Target, a phage baseplate plug family protein from Parasutterella: MKTYEIPLNSFAEEFNVEIQGVNYLLRTKWNEPLQEWTLDIGRSENDWLIRNLALVAGENLLQQYEHLKLGFGLIVVTDGDEKADPTETNLGTDSHLIVVTND

Starting binder, a nanobody (VHH) of 118 residues: QVQLQESGGGLVQAGGSLRLSCAASAALSSFNQMGWYRQAPGKERAAAAAAYSDGRTAAADSVKGRFTISRDNAKNTVYLQMNSLKPEDTAVYYCAAFPNGLPAPWYWGQGTQVTVSS

Folding the sequences together gives this model.
């Protein structure tokens, strides 16, 4: 098992990242009503595979998406309290998005 | 090994402008993201602005409209143009770069101090 951090920031952003040789487009935004960060995962602006995935600490965020066969997991880990969810201001600094692979 | 060297910090009066530079020891095309982060005394480090390999940029709401991130690929340099500076912008500003592909380490510069007097 290997883990890798995807760099996030505490502002809305959209960027490409390569995971296991495959390009993904990631988009984050702060959902003010729900007080949570969300992540969209796609292959392009016109091919979104997952929308509004809540970035919460704990189990693999992609557990319910095994049918997509992405080949990796995603977890959120917060420094100092691994069970704490990201706050509006600490995404990317204290709360980290981690790719988990079976390399 | 990638090295990042910031420059352009200093003391400026409120309402003034500064341009920060970050020279990279590798071509900018080798990075998925480059950005500017800042840390004020007693506060957490926070992202100010980011530039991505596909030309997209993003910035924190607190600096939108005042700070502009840009790239000069020929000089392997990323800039942060900071206008309408406020005392709240006082911080150490760090350049950071994230290489293409995973796994990869973050690279960080040493930081440059920006002080905005009222």
């Amino acid at each position: 098992m290997k883990t890798y951090e995807i760099p996030l920031n505490s502002f809305a952003e959209e960027f490409n990242v390569e995971i296991q040789g495959v390009n993904y487009l990631l988009r984050t935004k702060w959902n003010e009503p729900l007080q949570e960060w969300t992540l969209d995962i796609g292959r392009s602006e016109n091919d979104w595979l997952i929308r509004n995935l809540a970035l919460v600490a704990g189990e693999n965020l992609l557990q319910q998406y095994e049918h997509l066969k992405l080949g990796f997991g995603l977890i959120v880990v917060t420094d100092g309290d691994e069970k704490a969810d990201p706050t509006e201001t600490n995404l990317g600094t204290d709360s980290h998005l981690i790719v988990v692979t079976n390399d | 090994q990638v090295q990042l060297q910031e420059s352009g910090g200093g003391l400026v009066q409120a309402g003034g402008s500064l341009r920060l530079s970050c020279a990279a020891s590798a071509a900018l095309s080798s990075f998925n993201q480059m950005g500017w982060y800042r840390q004020a005394p007693g506060k957490e480090r926070a992202a100010a602005a980011a530039a991505y390999s596909d030309g997209r940029t993003a910035a924190a709401d607190s600096v939108k409209g005042r700070f502009t991130i840009s790239r000069d690929n020929a000089k392997n340099t990323v800039y942060l143009q900071m206008n309408s500076l406020k005392p709240e912008d006082t911080a150490v500003y760090y350049c950071a770069a994230f290489p293409n592909g995973l796994p990869a380490p973050w690279y960080w510069g040493q930081g440059t101090q920006v002080t905005v007097s009222s």

The site centred on a target loop carrying Pro7, Asn9 and Phe11 and on the strand after it, from Glu13 to Asn16. The binder's CDR2 lay against target Phe11 and this acidic strand, while CDR3 covered target Tyr4, Pro7 and Val17. Binder Gln33 in CDR1 and Tyr37 in the framework hydrogen-bonded to target Asn9. Numbering ran sequentially along each chain, without an antibody scheme. Every structure and outcome here came from computation, and none was measured in an experiment. Each candidate was built on and compared with the best design so far, called the template.

Ala58Arg in the binder was expected to lower affinity for the target. In CDR2, Ala58 had rested against target Phe11 and Glu13. The arginine kept only the Phe11 contact and formed no salt bridge with the glutamate, despite its opposite charge. Binder Asp54 also lost its hydrogen bond to target Asn16, although Leu102 in CDR3 gained a backbone hydrogen bond with target Glu18.

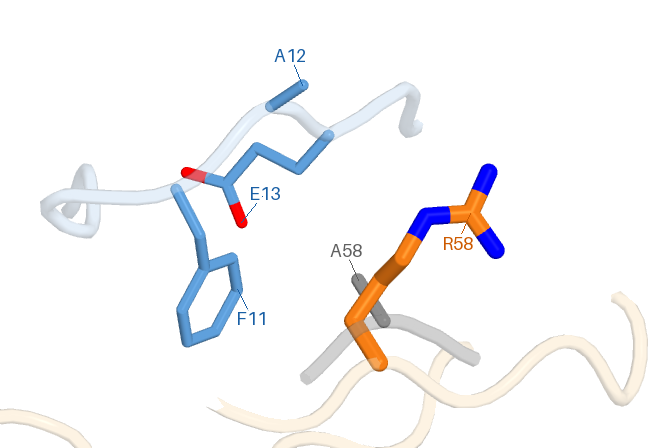
Ala58Arg, with the old side chain in gray, the new one in orange, and target Phe11, Ala12 and Glu13 in blue. The close-ups each come from a single predicted structure, whose polar contacts are dashed; the text follows the consensus of the predictions, so the two can differ.

The prediction suggested that Ala50Ile + Gly101Tyr left affinity lower. Ala50 in CDR2 had packed against target Phe11, whereas isoleucine only grazed Phe11 and Asn9. Binder Gln33 and Tyr37 lost their hydrogen bonds to Asn9, and binder Tyr52 its packing against target Glu13. In CDR3, the new tyrosine and the Leu102 backbone both engaged target Glu18. Crowding near the target loop may have outweighed that gain, but neither mutation was tested alone.

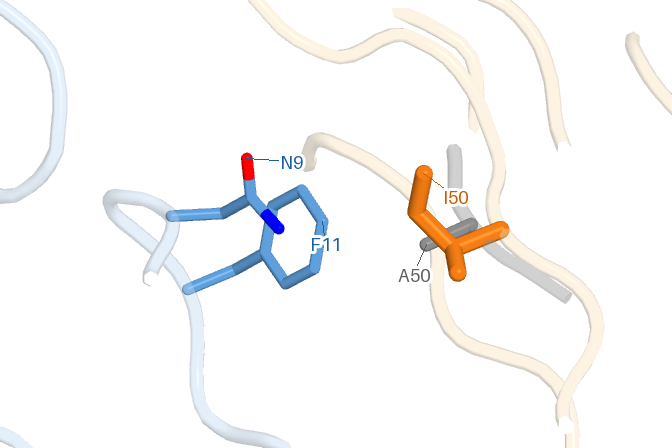
Ala50Ile beside target Asn9 and Phe11.

The Tyr52Lys variant was predicted to be a stronger binder than the template. The CDR2 tyrosine had hydrogen-bonded to target Glu13 and lain against it and Phe15. Lysine kept the Phe15 contact, made a salt bridge with Glu13 and hydrogen-bonded to the backbone of target Pro7, while binder Arg56 settled against Phe15. A flexible chain with a positive tip apparently suited this mix of aromatic ring, carboxylate and exposed backbone. This candidate became the template.

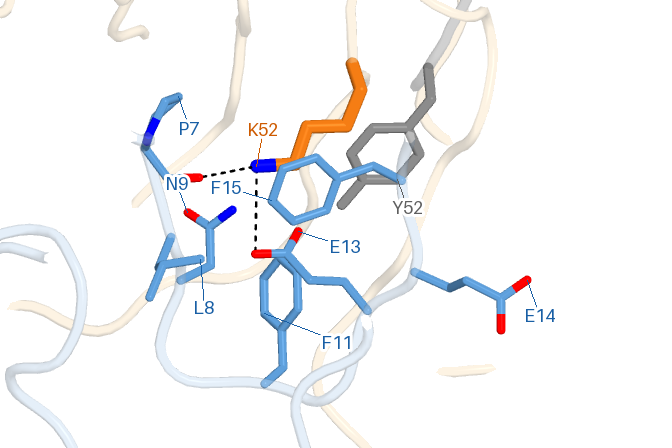
Tyr52Lys among target residues including Pro7, Glu13 and Phe15.

For Ala50Ile + Lys52Leu, the computed verdict was a severely impaired binder. No reliable pose emerged, so new contacts could not be read. Leucine lacked the amino group that had bonded to target Glu13 and Pro7, and isoleucine added bulk where alanine had met target Phe11. Either could have contributed.

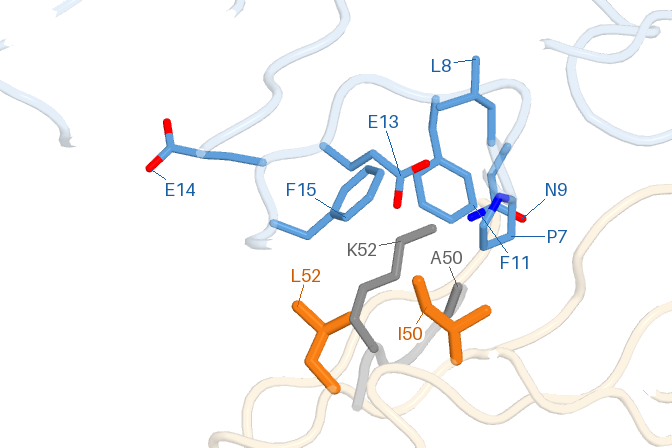
Ala50Ile + Lys52Leu with target Pro7, Phe11, Glu13, Phe15 and their neighbours.

With Gln33Arg, predicted binding went down sharply. The CDR1 glutamine had leaned on target Pro7 and hydrogen-bonded to Asn9. The mutant could not be placed on the target with confidence, but a longer, charged side chain plausibly did not fit where a neutral amide had met the loop.

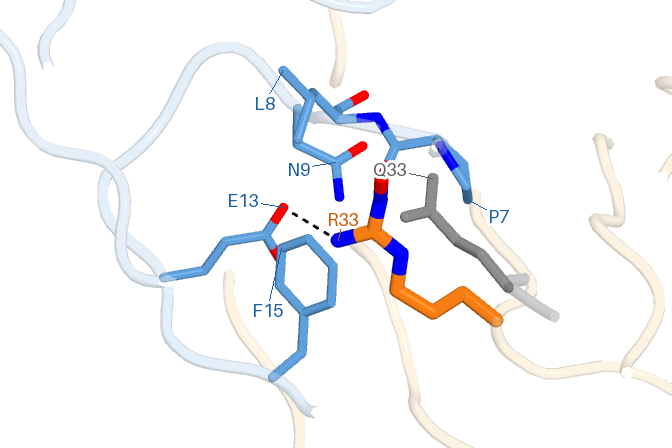
Gln33Arg near target Pro7, Leu8, Asn9, Glu13 and Phe15.

Asp54Ser was expected to lower affinity greatly. The CDR2 aspartate had sat against target Asn16, hydrogen-bonding to both its backbone and its side chain. Serine held no lasting contact, and binder Arg56 lost its salt bridge with target Glu45. The short hydroxyl side chain probably could not replace a carboxylate as a hydrogen-bond acceptor along this strand.

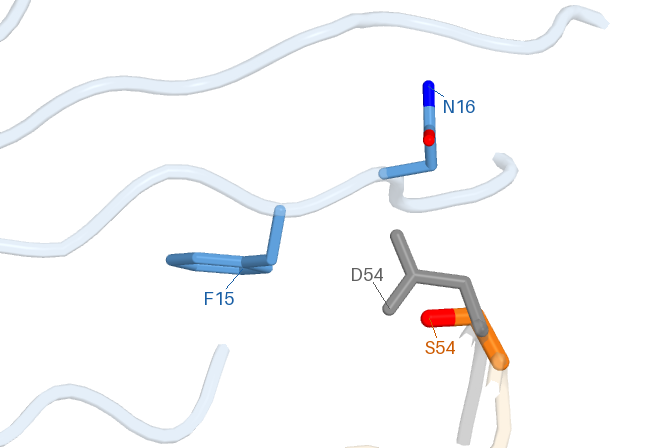
Asp54Ser beside target Phe15 and Asn16.

In the model, Lys52Arg + Trp106Phe seemed to leave affinity lower. Arginine reproduced the lysine's interactions with target Pro7, Glu13 and Phe15. In CDR3, the smaller phenylalanine ring gave up the contact that tryptophan had made with Pro7. That was the visible loss, but a cost from the bulkier arginine tip could not be excluded.

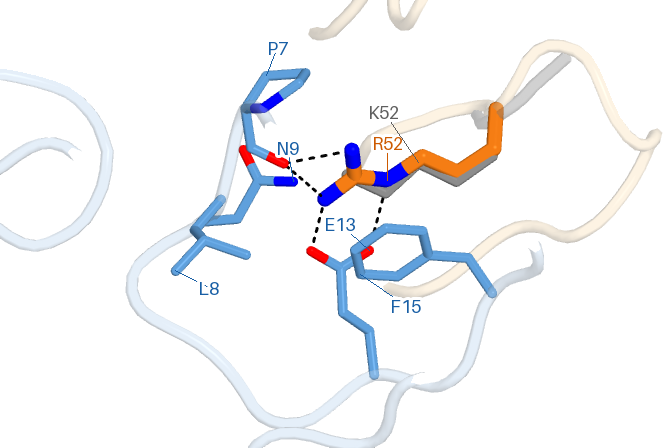
Lys52Arg with target Pro7, Leu8, Asn9, Glu13 and Phe15.

The Asp54Phe + Ala59Ser variant was modelled as a far weaker binder than the template, with no trustworthy pose. Of these CDR2 residues, Ala59 had only brushed target Phe11, while Asp54 had made hydrogen bonds to target Asn16 that a phenyl ring could not supply. Given the serine result at position 54, losing the aspartate was the likelier cause.

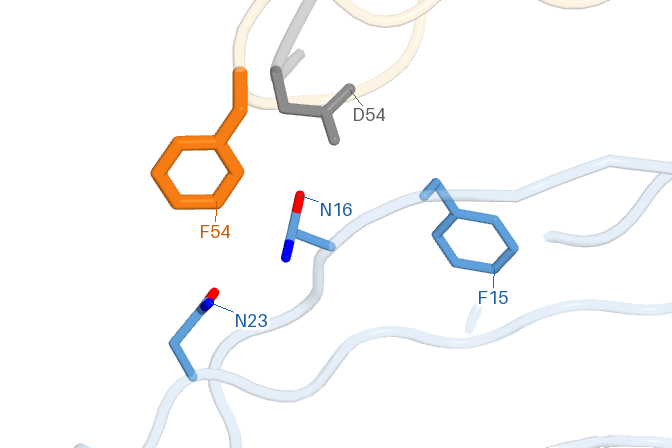
Asp54Phe near target Phe15, Asn16 and Asn23.

For Asn32Leu + Leu102Ser, the predicted verdict was an improved binder. In the template, Asn32 of CDR1 lay against target Pro7, and leucine kept that contact with a nonpolar surface suited to the proline ring. Leu102 in CDR3 had rested on target Thr3 and Tyr4, while serine stayed on Tyr4 and hydrogen-bonded to the Thr3 backbone. The credit could not be divided, and both mutations joined Lys52 in the template.

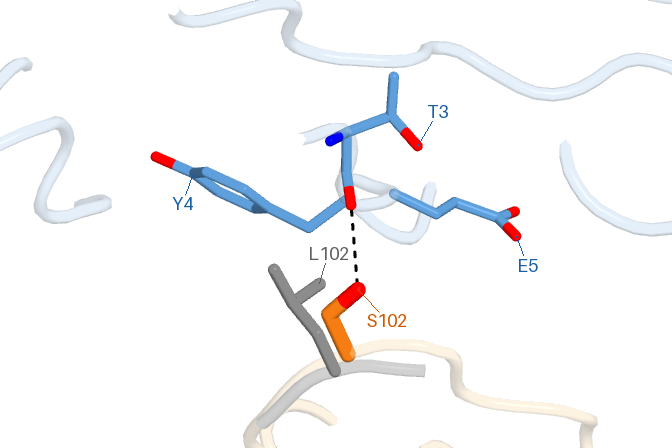
Leu102Ser beside target Thr3, Tyr4 and Glu5.

With Arg56Tyr + Ala58Leu, computed binding fell steeply, and the complex had no dependable arrangement. Arg56 in CDR2 had formed salt bridges with target Glu14 and Glu45 and touched Phe15. Neutral tyrosine could not replace that charge pairing, and leucine may have been too large for the alanine's place against target Phe11 and Glu13.

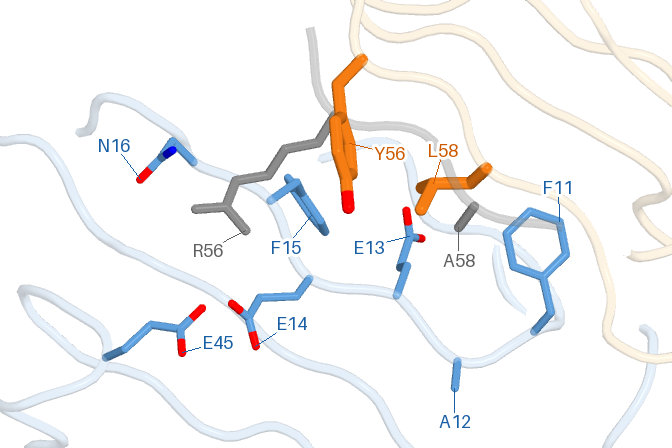
Arg56Tyr + Ala58Leu with target residues including Phe11, Glu13, Glu14, Phe15 and Glu45.

Leu32Tyr + Lys52Gln was expected to lower affinity by a wide margin. The pose was too uncertain to show contacts. Glutamine could donate hydrogen bonds but could not form the lysine's salt bridge with target Glu13, and tyrosine put a large ring where leucine had met target Pro7. The lost charge was a plausible cause, though it was not isolated.

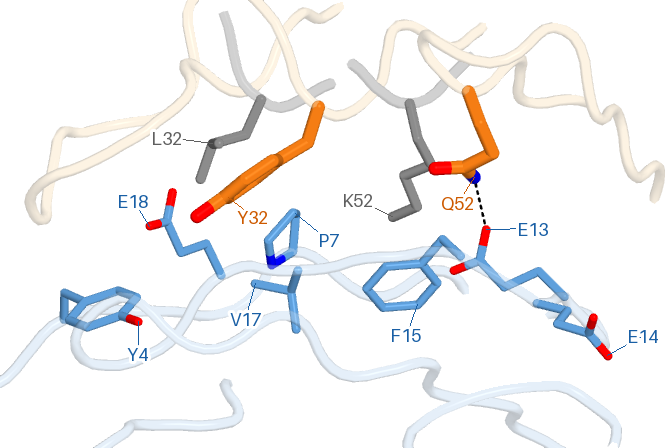
Leu32Tyr + Lys52Gln with target residues including Tyr4, Pro7, Glu13, Phe15 and Val17.

Ala59Leu + Trp106Leu appeared to leave predicted affinity about where it was. Binder position 59 still only skimmed target Phe11, and Leu106 lost the tryptophan's contact with target Pro7. That contact therefore looked dispensable here, which cautioned against blaming it alone for the Lys52Arg + Trp106Phe result. The template was kept.

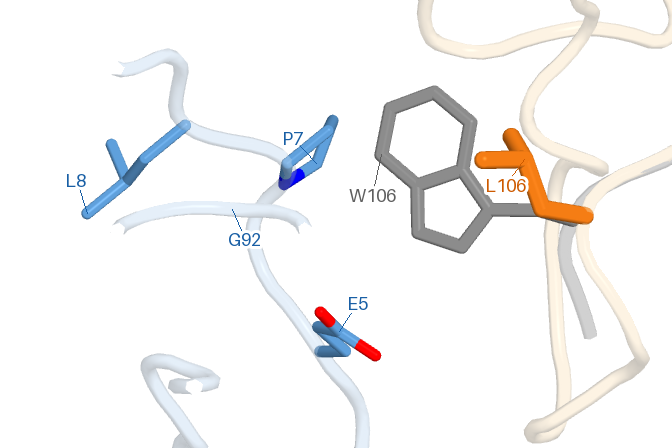
Trp106Leu near target Glu5, Pro7, Leu8 and Gly92.

The Leu32Ile + Ala50Val variant was essentially no different from the template in modelled binding. Isoleucine kept target Pro7 and also reached Val17, while valine kept target Phe11 and added Asn9. These modest nonpolar changes seemed to be tolerated together, but the extra packing brought no clear benefit, and neither was carried forward.

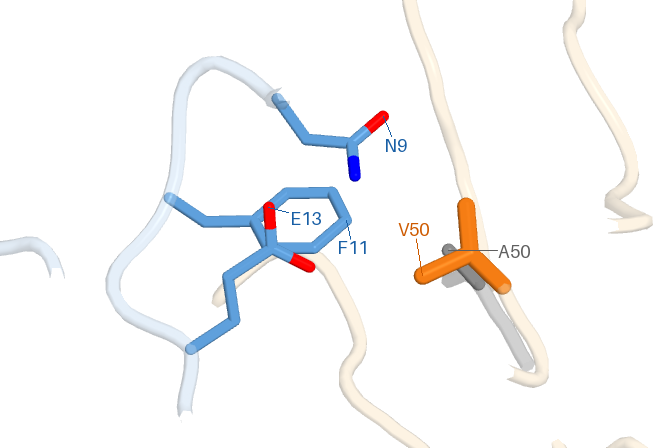
Ala50Val beside target Asn9, Phe11 and Glu13.

For Ala50Val + Lys52Ser, the computed verdict was a heavily impaired binder. Valine still lay against target Phe11, but serine lost the bonds to target Glu13 and Pro7 and scarcely reached Phe15. Binder Arg56 also left Phe15, and framework Glu44 came near the like charge of target Asp94. New contacts from binder Leu32 to target Val17 and binder Trp106 to target Glu5 did not compensate. Since valine had been tolerated in the previous candidate, the missing lysine was the probable cause.

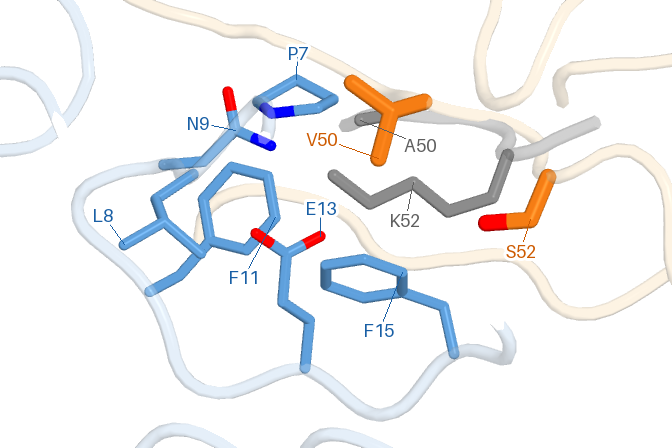
Ala50Val + Lys52Ser with target Pro7, Leu8, Asn9, Phe11, Glu13 and Phe15.

With Leu32Asp, predicted binding dropped far below the template's. Leucine had covered target Pro7, whereas aspartate found no stable partner. The binder shifted, pulling its Ala50 off target Phe11 and its Arg56 off target Phe15. Asparagine, of similar size, had been accommodated here, so the negative charge was the likely problem beside a nonpolar ring on an acidic target.

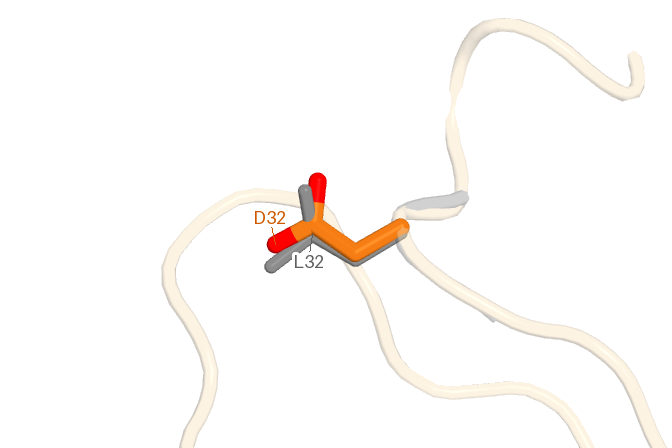
Leu32Asp, with the old binder laid onto the new pose and no target residue close enough to be drawn.

Arg56Trp + Ala58Gly was expected to reduce affinity severely. Tryptophan lay on target Phe11 and Glu13, abandoning the arginine's salt bridges with target Glu14 and Glu45. Glycine kept only a faint touch on Phe11, and binder Ala50 lost that ring. In the framework, Tyr37 gained contact with target Thr93, while Glu44 approached the like-charged target Asp94. Aromatic packing seemed a poor exchange for the combined loss of charge pairing and close methyl contacts.

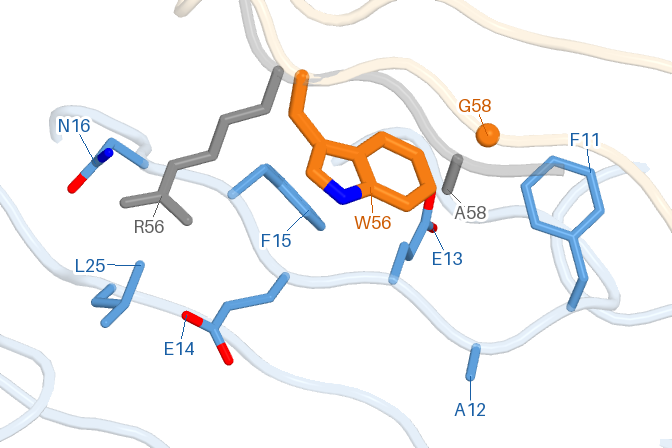
Arg56Trp + Ala58Gly with target Phe11 through Asn16 and Leu25.

The calculation suggested that Ala58Glu left affinity lower. Glutamate still touched target Phe11 and Glu13, but binder Ala50 lost its contact with Phe11. Placing an acid beside Glu13 may have hurt. However, arginine had also fared worse here, so excess size was the simpler explanation for both.

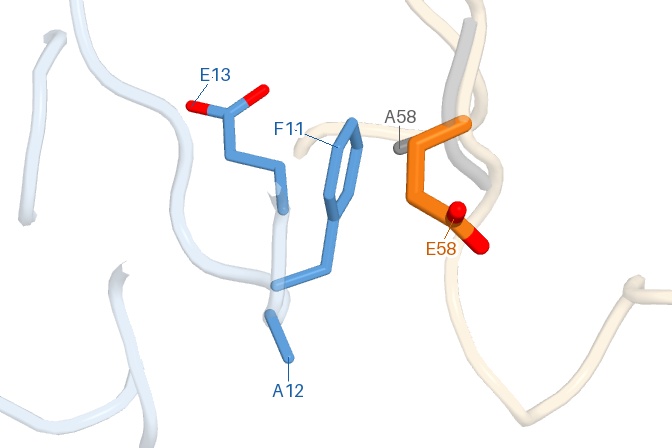
Ala58Glu beside target Phe11, Ala12 and Glu13.

The Gln33Asn + Gly101Tyr variant was predicted to bind more strongly than the template. The shorter CDR1 amide kept the contact with target Pro7 and the hydrogen bond to Asn9. Tyr101 in CDR3, like the glycine, had no persistent target contact. The gains lay elsewhere: binder Glu44 hydrogen-bonded to target Thr89, and binder Trp106 settled against target Gly92 and hydrogen-bonded to its backbone. A subtle reseating was possible, but the mutated residues' own contacts did not explain the result. Both mutations were kept.

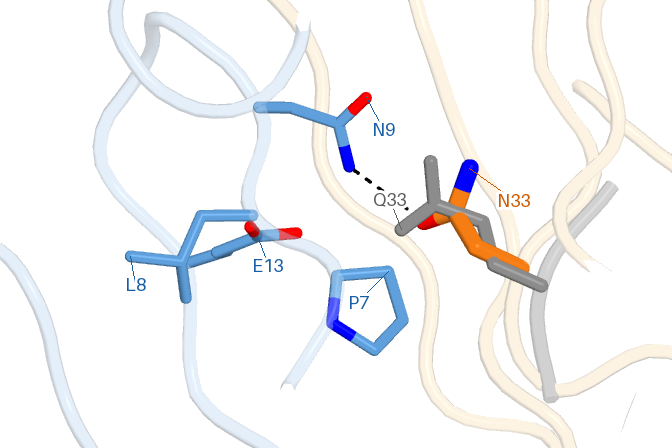
Gln33Asn with target Pro7, Leu8, Asn9 and Glu13.

The best design overall carried Asn32Leu + Gln33Asn + Tyr52Lys + Gly101Tyr + Leu102Ser. Its interface was modelled with confidence, and it was predicted to bind far better than the starting nanobody.

Final binder: QVQLQESGGGLVQAGGSLRLSCAASAALSSFLNMGWYRQAPGKERAAAAAAKSDGRTAAADSVKGRFTISRDNAKNTVYLQMNSLKPEDTAVYYCAAFPNYSPAPWYWGQGTQVTVSS

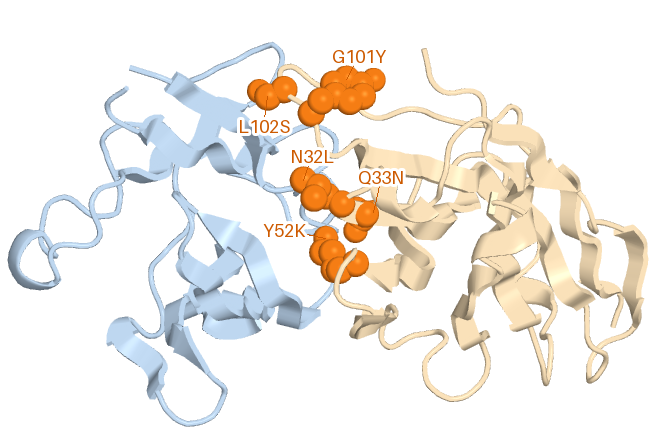
The whole final complex, with the target in pale blue, the binder in pale orange and the side chains that differ from the start as orange spheres.

Against this target, the predictions favored a CDR2 that matched the acidic strand in charge and hydrogen bonding. Binder Lys52 paired with target Glu13 and the Pro7 backbone, binder Asp54 held target Asn16, and binder Arg56 bridged target Glu14 and Glu45. Around target Phe11 they favored small binder side chains, with alanine at 58 and alanine or valine at 50. Along the same loop, they favored leucine or isoleucine at binder position 32 against target Pro7, and a neutral amide at 33 that joined binder Tyr37 in bonding to target Asn9. CDR3 seemed more permissive, and its Tyr101 and Ser102 were supported only as members of pairs.

The changes to avoid, on these predictions, were neutral replacements for binder Lys52, Asp54 or Arg56, an acid at 32, arginine at 33 and long side chains at 58. Isoleucine at 50 also looked unfavorable, although it, like the replacements for Lys52 and Arg56, was only tried alongside another mutation.